Designing an antibody against ribosomal silencing factor RsfS

The surface of RsfS covered by this antibody combines a sheet of strands, the loops around it and a helical stretch near the end of the chain. It offers greasy and aromatic side chains, interspersed with charged ones. Every structure and binding change described here is computed from predicted interfaces, and none is measured.

The target sequence: MDYLKKESERRQEEKAQINQIVKRIYAVLDDKQAEDIKVIDISEISVLADYFVIAHGRNVSHIDALVDHVEQKLAEDGVFAKHIEKSTDRGWVLMDYSSVIVHIFSEQDRKFYELERIWADGKRIEDVSAL

The starting heavy-chain and light-chain variable domains: VH: DVQLQESGPSLVKPSQTLSLTCSVTGDSDKINFLSWIRKFPGNRLEYMGFVIKWGGANYNPSLKSRISITRDTSKNQYYLDLNSVTTEDTATYYCANITLDYWGQGTLVTVSA VL: DIVLTQSPATLSVTPGNSVSLSCRASQSIDNRLHWYQQKSHESPRLLIKYASKLESGIPSRFSGSGSGTDFTLSINSVETEDFGMYFCQQSYESPATFGGGTKLEIK

Computed backbone of the complex, before any changes:
């Protein structure tokens, strides 16, 4: 019986840590003027991740800068991506932070892949500060 | 290196469900989105849809009432189910990553009475 | 859906000669056009992405050009291993669509 209570408390601590990671990513993207930042809670439909964070940049240089700043700021907190994948034209970058998956697109690639429409049944987080 | 391999029945009867598996081996972290594509007799290719490694799928509207693409990440396997097939669904079925630069070798499925 | 029209449907060539394959889109797709080769009993192989960017490992005799609606795949000095089907594919608007293909065959 104590095991179940300890496990519940551990899950709450993990969620709080994940939420802080999301808040940090959002703050960096917003500060660096990423466009149309969306945070989607996918924890009820995925066992592998809790959040998608989706944004686009104005051009390849801006996308690269967004990626570099997110990586740098999270590294200062001791948080490292499991994997970062870039498309050939660098119009799509995926940053896998395990429970948080970050997608930074060009506007055209964002329209083409329509990831946020796929997750229409997910919970859009309208106020990241409330996490 | 990542490798994709389709498997499943080569013959399916009309009105049944066509069910295929795509197994991912090697560097599976390179596959974040898994697509299904089919090639009809006569060389017409059709993009069917994709599933996201973390869950959720996007389907070609022409198939949306009949198609399901799912995954089992503990097995590194992805699945295609196509319901209510007809002879017009006879094709070679491929799995690929979302950018279509890693393809499986394909599996021919014939729909015949 | 965006329609891609490939021409010619079949192209016969003697090895050593050069060829060009055409793909025309029903609307502008900027540079979002990709080329694949498919030999008998094989899966498609990506050759060119974003109209003109040669995929790693593809011989330099392959090249791509064009933007908007008109795209060309060129093969300089065709080799016997190059015979097979060639497809274009667009990634401008969902769903992705493919051209009908050009068969490259020995003359």
């Amino acid at each position: 019986m104590d095991y179940l209570k300890k496990e519940s408390e551990r899950r709450q601590e993990e969620k709080a840590q994940i939420n802080q990671i999301v808040k940090r990513i959002y703050a960096v993207l917003d500060d660096k003027q990423a466009e149309d930042i969306k945070v989607i809670d996918i924890s009820e439909i995925s066992v592998l991740a809790d959040y998608f964070v989706i944004a686009h940049g104005r051009n390849v240089s801006h996308i690269d800068a967004l990626v570099d700043h997110v990586e740098q700021k999270l590294a200062e907190d001791g948080v490292f991506a499991k994997h970062i994948e870039k498309s050939t034209d660098r119009g799509w970058v995926l940053m896998d932070y395990s429970s948080v998956i970050v997608h930074i697109f060009s506007e055209q690639d964002r329209k083409f892949y329509e990831l946020e429409r796929i997750w229409a049944d997910g919970k859009r987080i309208e106020d990241v500060s409330a996490l | 290196d990542v490798q994709l391999q389709e498997s499943g029945p080569s013959l399916v009867k009309p009105s049944q469900t066509l069910s295929l598996t795509c197994s991912v081996t090697g560097d599976s972290d390179k596959i974040n989105f898994l697509s299904w594509i089919r090639k009809f007799p006569g060389n017409r290719l059709e993009y069917m849809g994709f599933v996201i490694k973390w869950g959720g799928a996007n389907y070609n509207p022409s198939l949306k009432s009949r198609i399901s693409i799912t995954r089992d990440t503990s097995k590194n396997q992805y699945y295609l189910d196509l319901n209510s097939v007809t002879t017009e669904d006879t094709a070679t079925y491929y799995c690929a990553n979302i950018t279509l630069d890693y393809w499986g070798q394909g599996t021919l499925v014939t729909v015949s009475a | 859906d965006i329609v891609l029209t490939q021409s010619p449907a079949t192209l016969s060539v003697t090895p050593g000669n050069s060829v060009s394959l055409s793909c025309r889109a029903s609307q502008s797709i900027d540079n979002r056009l990709h080329w694949y080769q498919q030999k008998s009993h094989e899966s498609p192989r990506l050759l060119i992405k974003y109209a003109s960017k040669l995929e790693s490992g593809i011989p330099s005799r392959f090249s791509g050009s064009g933007s908007g609606t008109d795209f060309t795949l060129s093969i300089n000095s065709v080799e016997t291993e190059d015979f097979g089907m060639y497809f274009c594919q667009q990634s401008y608007e969902s769903p992705a669509t493919f051209g009908g293909g050009t068969k490259l065959e020995i003359k």

Residues are numbered sequentially along each chain, not by an antibody numbering scheme. Each round makes an edit to the best design so far and is judged against that design.

1. Problem: Does heavy-chain p.Phe50Trp make a weaker or stronger partner for the target? Solution: Apparently neither, by prediction. Both rings at this CDR-H2 position rest on the target's Leu115 and Ile118, while heavy-chain Phe33 loses touch with target His103. The larger ring finds no new partner, and Phe50 stays.

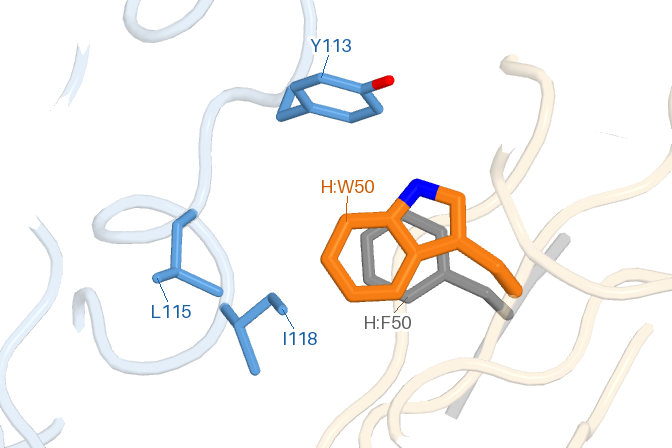
Heavy-chain p.Phe50Trp beside target Tyr113, Leu115 and Ile118, with the old side chain gray, the new one orange and target residues blue. Each close-up shows one of several predicted models, with close polar atoms joined by dashes; the discussion ignores those that don't recur across predictions.

2. Problem: Suppose we can afford only edits that improve binding. Does light-chain p.Ser91Arg qualify? Solution: It doesn't; predicted binding is flat. This CDR-L3 residue lies against target Phe112 as either serine or arginine. The added positive charge forms no salt bridge, and the edit is dropped.

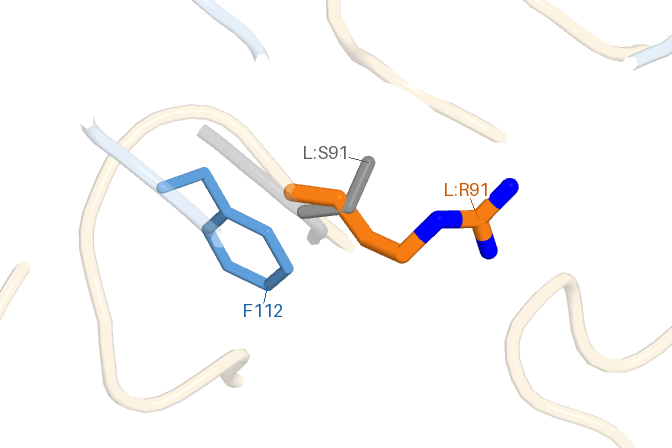
Light-chain p.Ser91Arg beside target Phe112.

3. Problem: Does heavy-chain p.Asp101Thr lose or gain affinity? Solution: The prediction shows neither gain nor loss. Neither side chain at this CDR-H3 position keeps up a contact with the target, which probably explains why removing the charge matters so little. Asp101 remains.

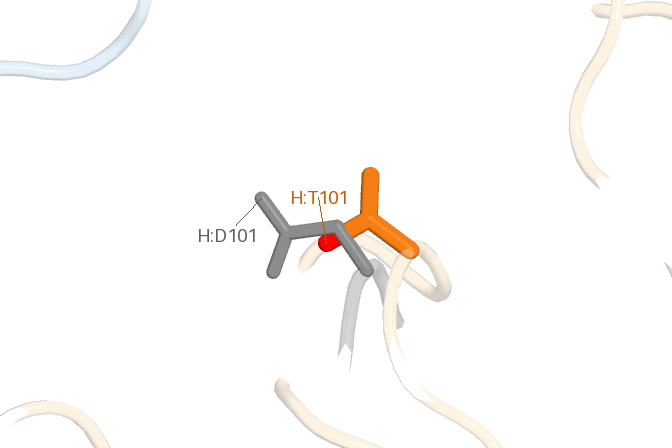
Heavy-chain p.Asp101Thr, with no target residue near enough to draw.

4. Problem: Is the heavy-chain p.Trp54Ile variant a weaker or stronger partner? Solution: Far weaker, the model predicts. In CDR-H2, Trp54 nestles against the target's Leu48, Phe52, Leu94 and Ile101 and makes a backbone hydrogen bond to Ser46. With isoleucine, the antibody can no longer be placed reliably on the target. Isoleucine is hydrophobic too, so the likely lesson is that this patch needs the breadth of a large, flat ring. Trp54 is kept.

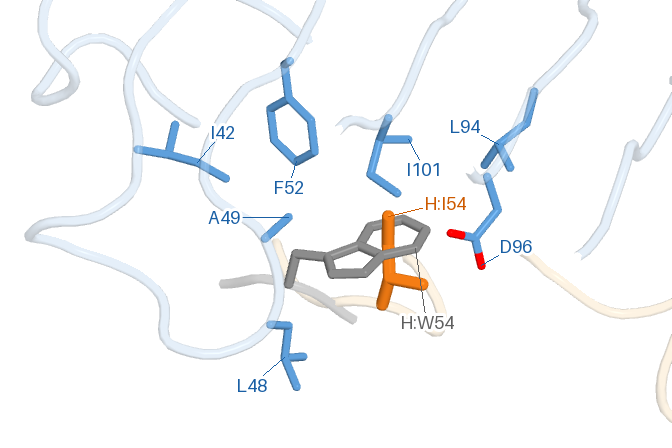
Heavy-chain p.Trp54Ile among target residues including Leu48, Phe52, Leu94 and Ile101.

5. Problem: Does light-chain p.Tyr50His earn a place by improving binding? Solution: It doesn't; computed binding holds about level. Tyr50 in CDR-L2 leans on Asp89 in a target loop. Histidine keeps that contact and adds a hydrogen bond to it, while heavy-chain Ile52 slips off target Trp119. An extra hydrogen bond is evidently no guarantee of progress, and Tyr50 stays.

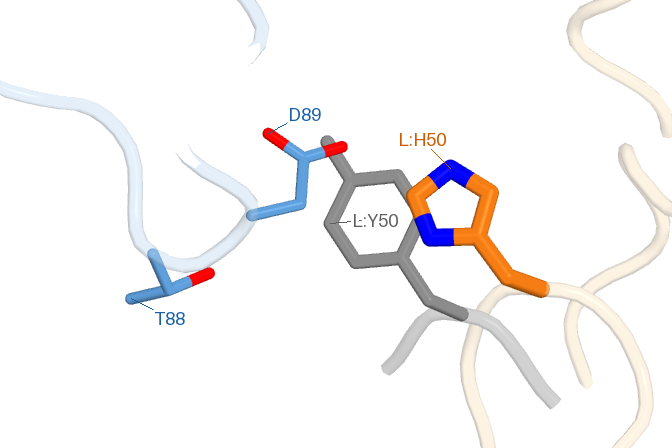
Light-chain p.Tyr50His beside target Thr88 and Asp89.

6. Problem: Is affinity lost or gained with light-chain p.Ser91Asp? Solution: Predicted affinity rises, and this becomes the best design so far. Aspartate sits against target Phe112 just as serine and arginine do, so its own contacts don't explain the gain. The differences lie elsewhere: light-chain framework residue Lys49 meets target Asp89 in a salt bridge, and heavy-chain Thr99 reaches target Arg90. The edit may act indirectly, by shifting how the antibody meets that loop.

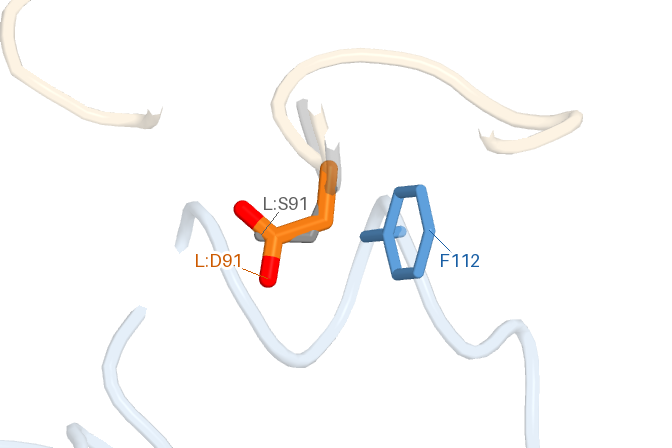
Light-chain p.Ser91Asp beside target Phe112.

7. Problem: Does light-chain p.Arg32Met leave the antibody a weaker or stronger partner? Solution: Weaker, according to the model. Arg32 in CDR-L1 lies along target Gln108 and forms a salt bridge with Asp109. Methionine keeps the Gln108 contact and reaches target Arg90, but it has no charge to offer Asp109. Several other contacts come and go, though the missing salt bridge is the most direct explanation. Arg32 is retained.

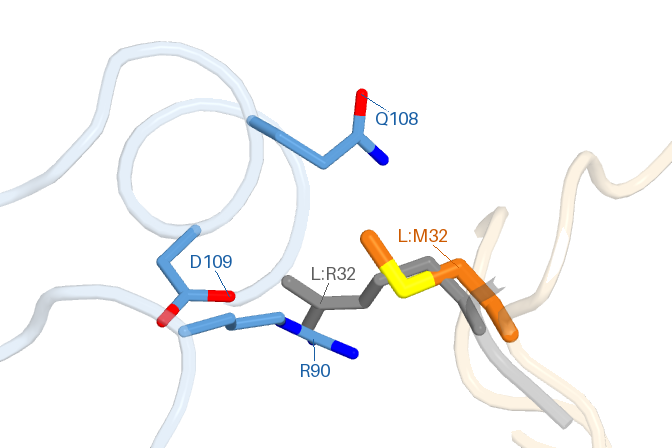
Light-chain p.Arg32Met near target Arg90, Gln108 and Asp109.

8. Problem: If only better binding justifies an edit, does light-chain p.Tyr50Glu qualify? Solution: No; binding is predicted to stay much the same. In the best design so far, Tyr50 touches target Asp89 and hydrogen-bonds to its backbone. Glutamate only grazes Asp89 and Arg90. Giving up the tyrosine's contacts costs little, which suggests they contribute little. The edit is set aside.

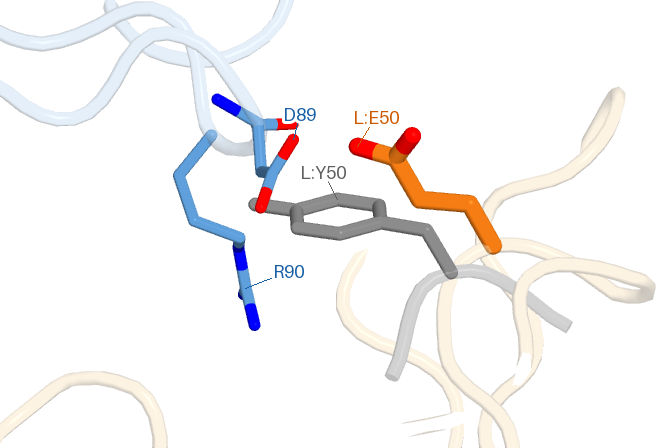
Light-chain p.Tyr50Glu near target Asp89 and Arg90.

9. Problem: Does the heavy-chain p.Asn32Tyr variant lose or gain affinity? Solution: It gains in the prediction, and the edit is carried forward. Asn32 in CDR-H1 hydrogen-bonds to target Glu85 and touches Leu94. Tyrosine spreads across His83, Glu85, Leu94 and Asp96 on the target's strands, and its hydrogen bond goes to Asp96 instead. Heavy-chain Lys30 also meets target His83, although a few contacts elsewhere lapse. A broad ring with a polar tip plausibly suits this partly greasy, partly acidic surface.

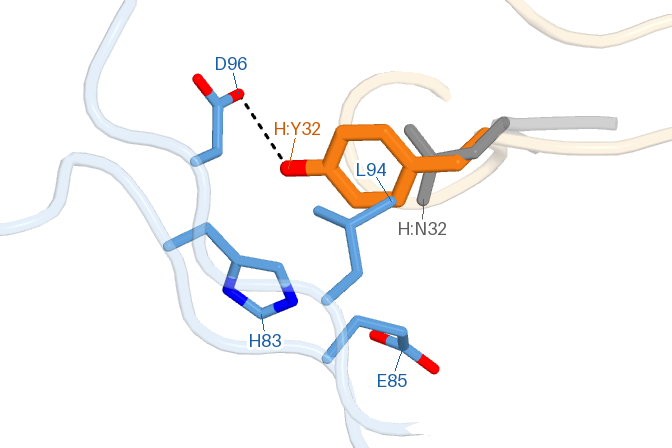
Heavy-chain p.Asn32Tyr with target His83, Glu85, Leu94 and Asp96.

10. Problem: Would heavy-chain p.Gly55Leu give a weaker or stronger partner? Solution: A weaker one is predicted. Gly55 in CDR-H2 just brushes target Trp119, and leucine makes only glancing contact with Trp119 and Ile45. Meanwhile the neighboring heavy-chain Trp54 loses its backbone hydrogen bond to target Ser46 and its contact with Phe52. New CDR-H3 links to target Arg90, including a salt bridge, fail to compensate. Glycine allows backbone shapes that other residues resist, and may be what lets Trp54 seat properly. Gly55 stays.

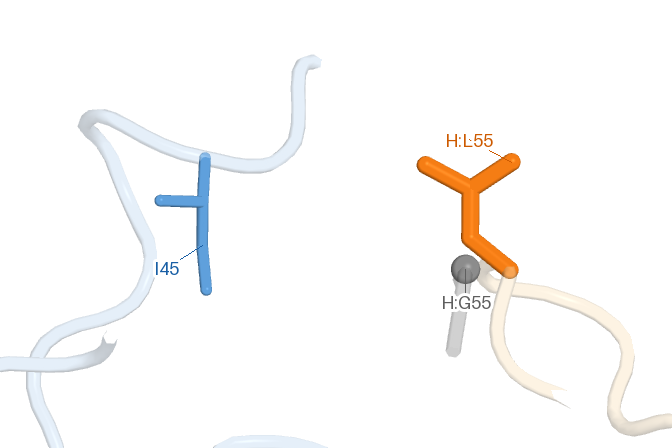
Heavy-chain p.Gly55Leu near target Ile45.

11. Problem: With room only for improvements, can we take light-chain p.Tyr92Trp? Solution: We can't; modelled binding is essentially unchanged. Either aromatic residue at this CDR-L3 position lies against target Gln108 and makes a backbone hydrogen bond to it. Heavy-chain Thr99 and light-chain Tyr50 pick up hydrogen bonds to the target's Arg90 and Asp89, respectively, without evident benefit. Tyr92 remains.

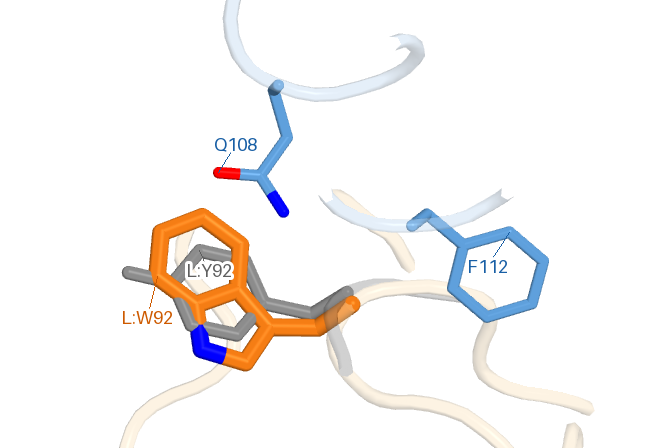
Light-chain p.Tyr92Trp near target Gln108 and Phe112.

12. Problem: Which way does affinity move with heavy-chain p.Ile52Asp? Solution: Upward, by prediction, giving a new best design so far. Ile52 in CDR-H2 touches the target's Phe52 and Trp119. Aspartate gives up the Phe52 contact but stays against Trp119 and hydrogen-bonds to it. Heavy-chain Phe33 also shifts from target Leu94 to His103 and Leu115. Tryptophan's ring carries an NH donor, so a short acceptor may suit this spot better than a purely greasy side chain, though the rearrangement could contribute too.

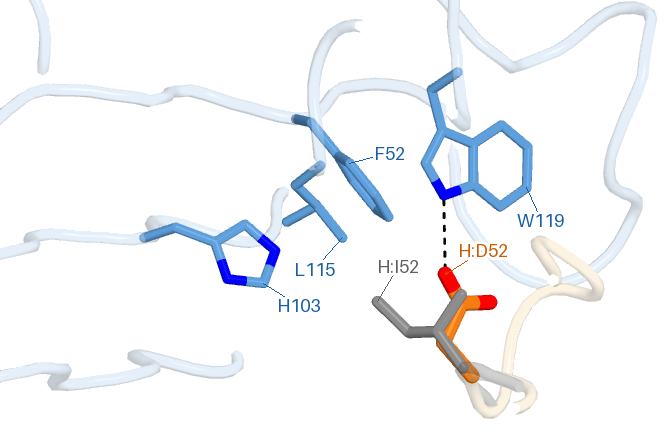
Heavy-chain p.Ile52Asp near target Phe52, His103, Leu115 and Trp119.

13. Problem: Is the light-chain p.Tyr92Leu variant a weaker or stronger partner? Solution: Neither, as far as the model can tell. Leucine still touches target Gln108, but the backbone hydrogen bond disappears. Light-chain Asp30 forms a hydrogen bond to Gln108, perhaps making up the difference. An aromatic ring seems optional here, and the edit is not adopted.

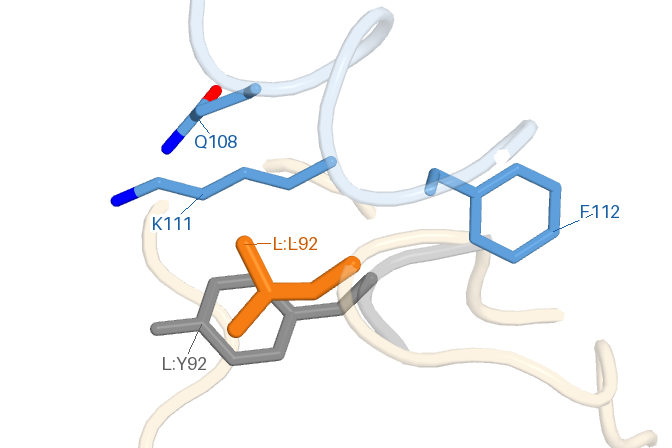
Light-chain p.Tyr92Leu near target Gln108, Lys111 and Phe112.

14. Problem: Does light-chain p.Tyr92Phe meet the requirement of better binding? Solution: It doesn't; predicted binding is level. Phenylalanine preserves both the contact with target Gln108 and the backbone hydrogen bond. The tyrosine hydroxyl therefore appears dispensable, but removing it brings no advantage, so Tyr92 stays.

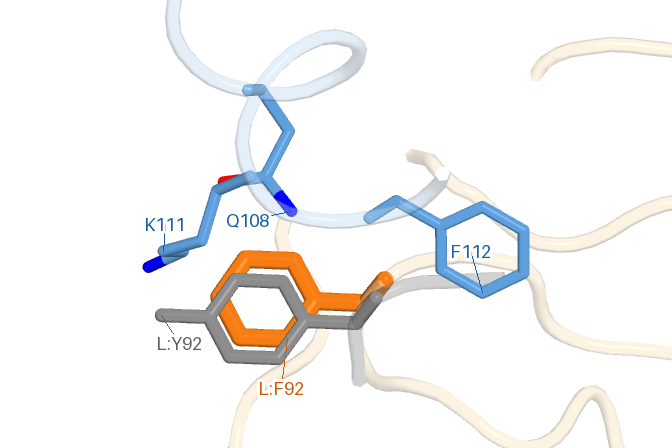
Light-chain p.Tyr92Phe near target Gln108, Lys111 and Phe112.

15. Problem: Does light-chain p.Ser94Ala cost affinity or add to it? Solution: Neither, in the computed result. Serine and alanine both sit against target Phe112 from CDR-L3. That contact seems not to depend on the hydroxyl, and Ser94 is left in place.

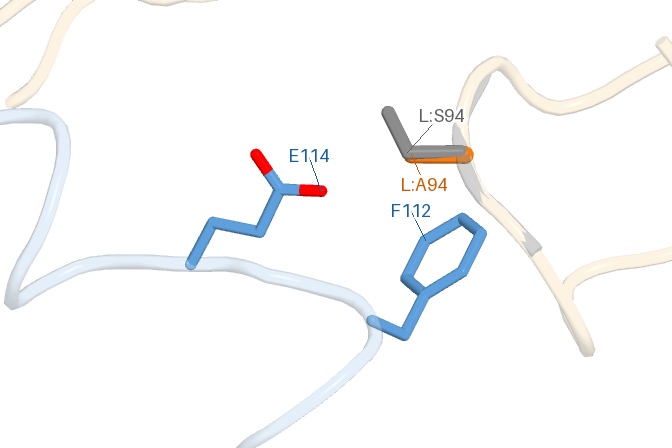
Light-chain p.Ser94Ala near target Phe112 and Glu114.

16. Problem: On the present background, does light-chain p.Tyr50His make a weaker or stronger partner? Solution: Again neither, the model suggests. By now Tyr50 only skims target Asp89, whereas histidine settles against both Thr88 and Asp89. As in rounds 5 and 8, changing this position's contact with the loop makes little difference, and Tyr50 is kept.

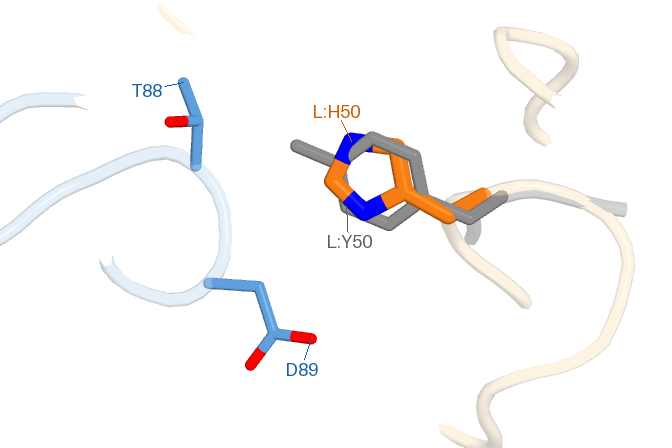
Light-chain p.Tyr50His next to target Thr88 and Asp89.

17. Problem: Does heavy-chain p.Ala57Val improve binding enough to be worth keeping? Solution: No; predicted binding hardly moves. Ala57 in CDR-H2 is at the fringe of target Ile118, and the bulkier valine scarcely reaches it either. The added hydrophobic bulk seems to go unused, so Ala57 stays.

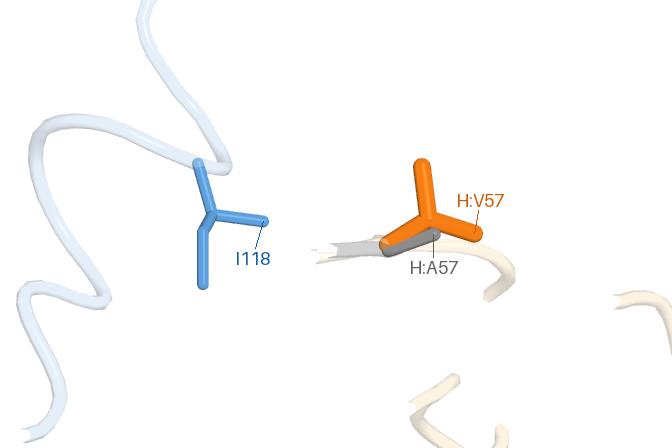
Heavy-chain p.Ala57Val near target Ile118.

The best design overall comes from round 12 and carries heavy-chain p.Asn32Tyr + p.Ile52Asp together with light-chain p.Ser91Asp. It is predicted to bind far better than the starting antibody, and its interface is modelled with confidence.

Its sequences: VH: DVQLQESGPSLVKPSQTLSLTCSVTGDSDKIYFLSWIRKFPGNRLEYMGFVDKWGGANYNPSLKSRISITRDTSKNQYYLDLNSVTTEDTATYYCANITLDYWGQGTLVTVSA VL: DIVLTQSPATLSVTPGNSVSLSCRASQSIDNRLHWYQQKSHESPRLLIKYASKLESGIPSRFSGSGSGTDFTLSINSVETEDFGMYFCQQDYESPATFGGGTKLEIK

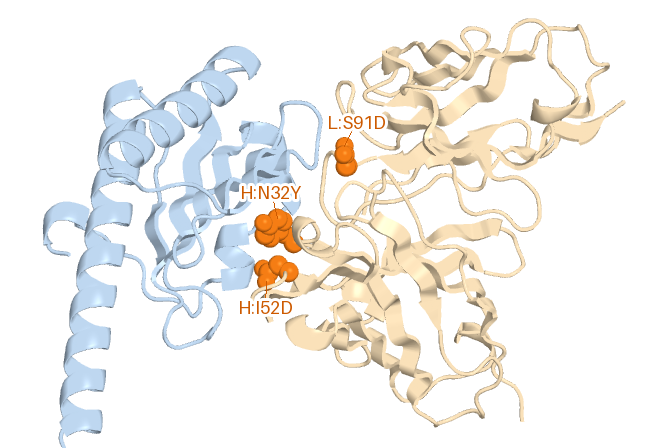
The whole final complex, with the target pale blue, the binder pale orange and side chains that differ from the start shown as orange spheres.

So what does RsfS want from a binder? The predictions favor a large aromatic anchor, heavy-chain Trp54, against the target's Leu48, Phe52, Leu94 and Ile101, with glycine next to it at heavy-chain 55. They favor tyrosine at heavy-chain 32, covering the target's strands and hydrogen-bonding to Asp96, and a short hydrogen-bond acceptor at heavy-chain 52, facing target Trp119. Heavy-chain Phe33, Phe50 and Ile98 add hydrophobic contact around the target's Trp92, Tyr113, Leu115 and Ile118, though no round tests how much each is needed.

On the light chain, the predictions favor a positive charge at position 32 to pair with target Asp109. They also prefer aspartate at light-chain 91, beside target Phe112, for reasons that remain unclear: in the final model it sits near the like-charged Asp109, and the light-chain Lys49 salt bridge from round 6 is no longer seen. Light-chain 50, 92 and 94 and heavy-chain 50, 57 and 101 tolerate the substitutions tried without rewarding them.

The edits to avoid, going by these predictions, are shrinking the heavy-chain Trp54 anchor, putting a bulky side chain in place of the glycine beside it, and removing the charge of light-chain Arg32.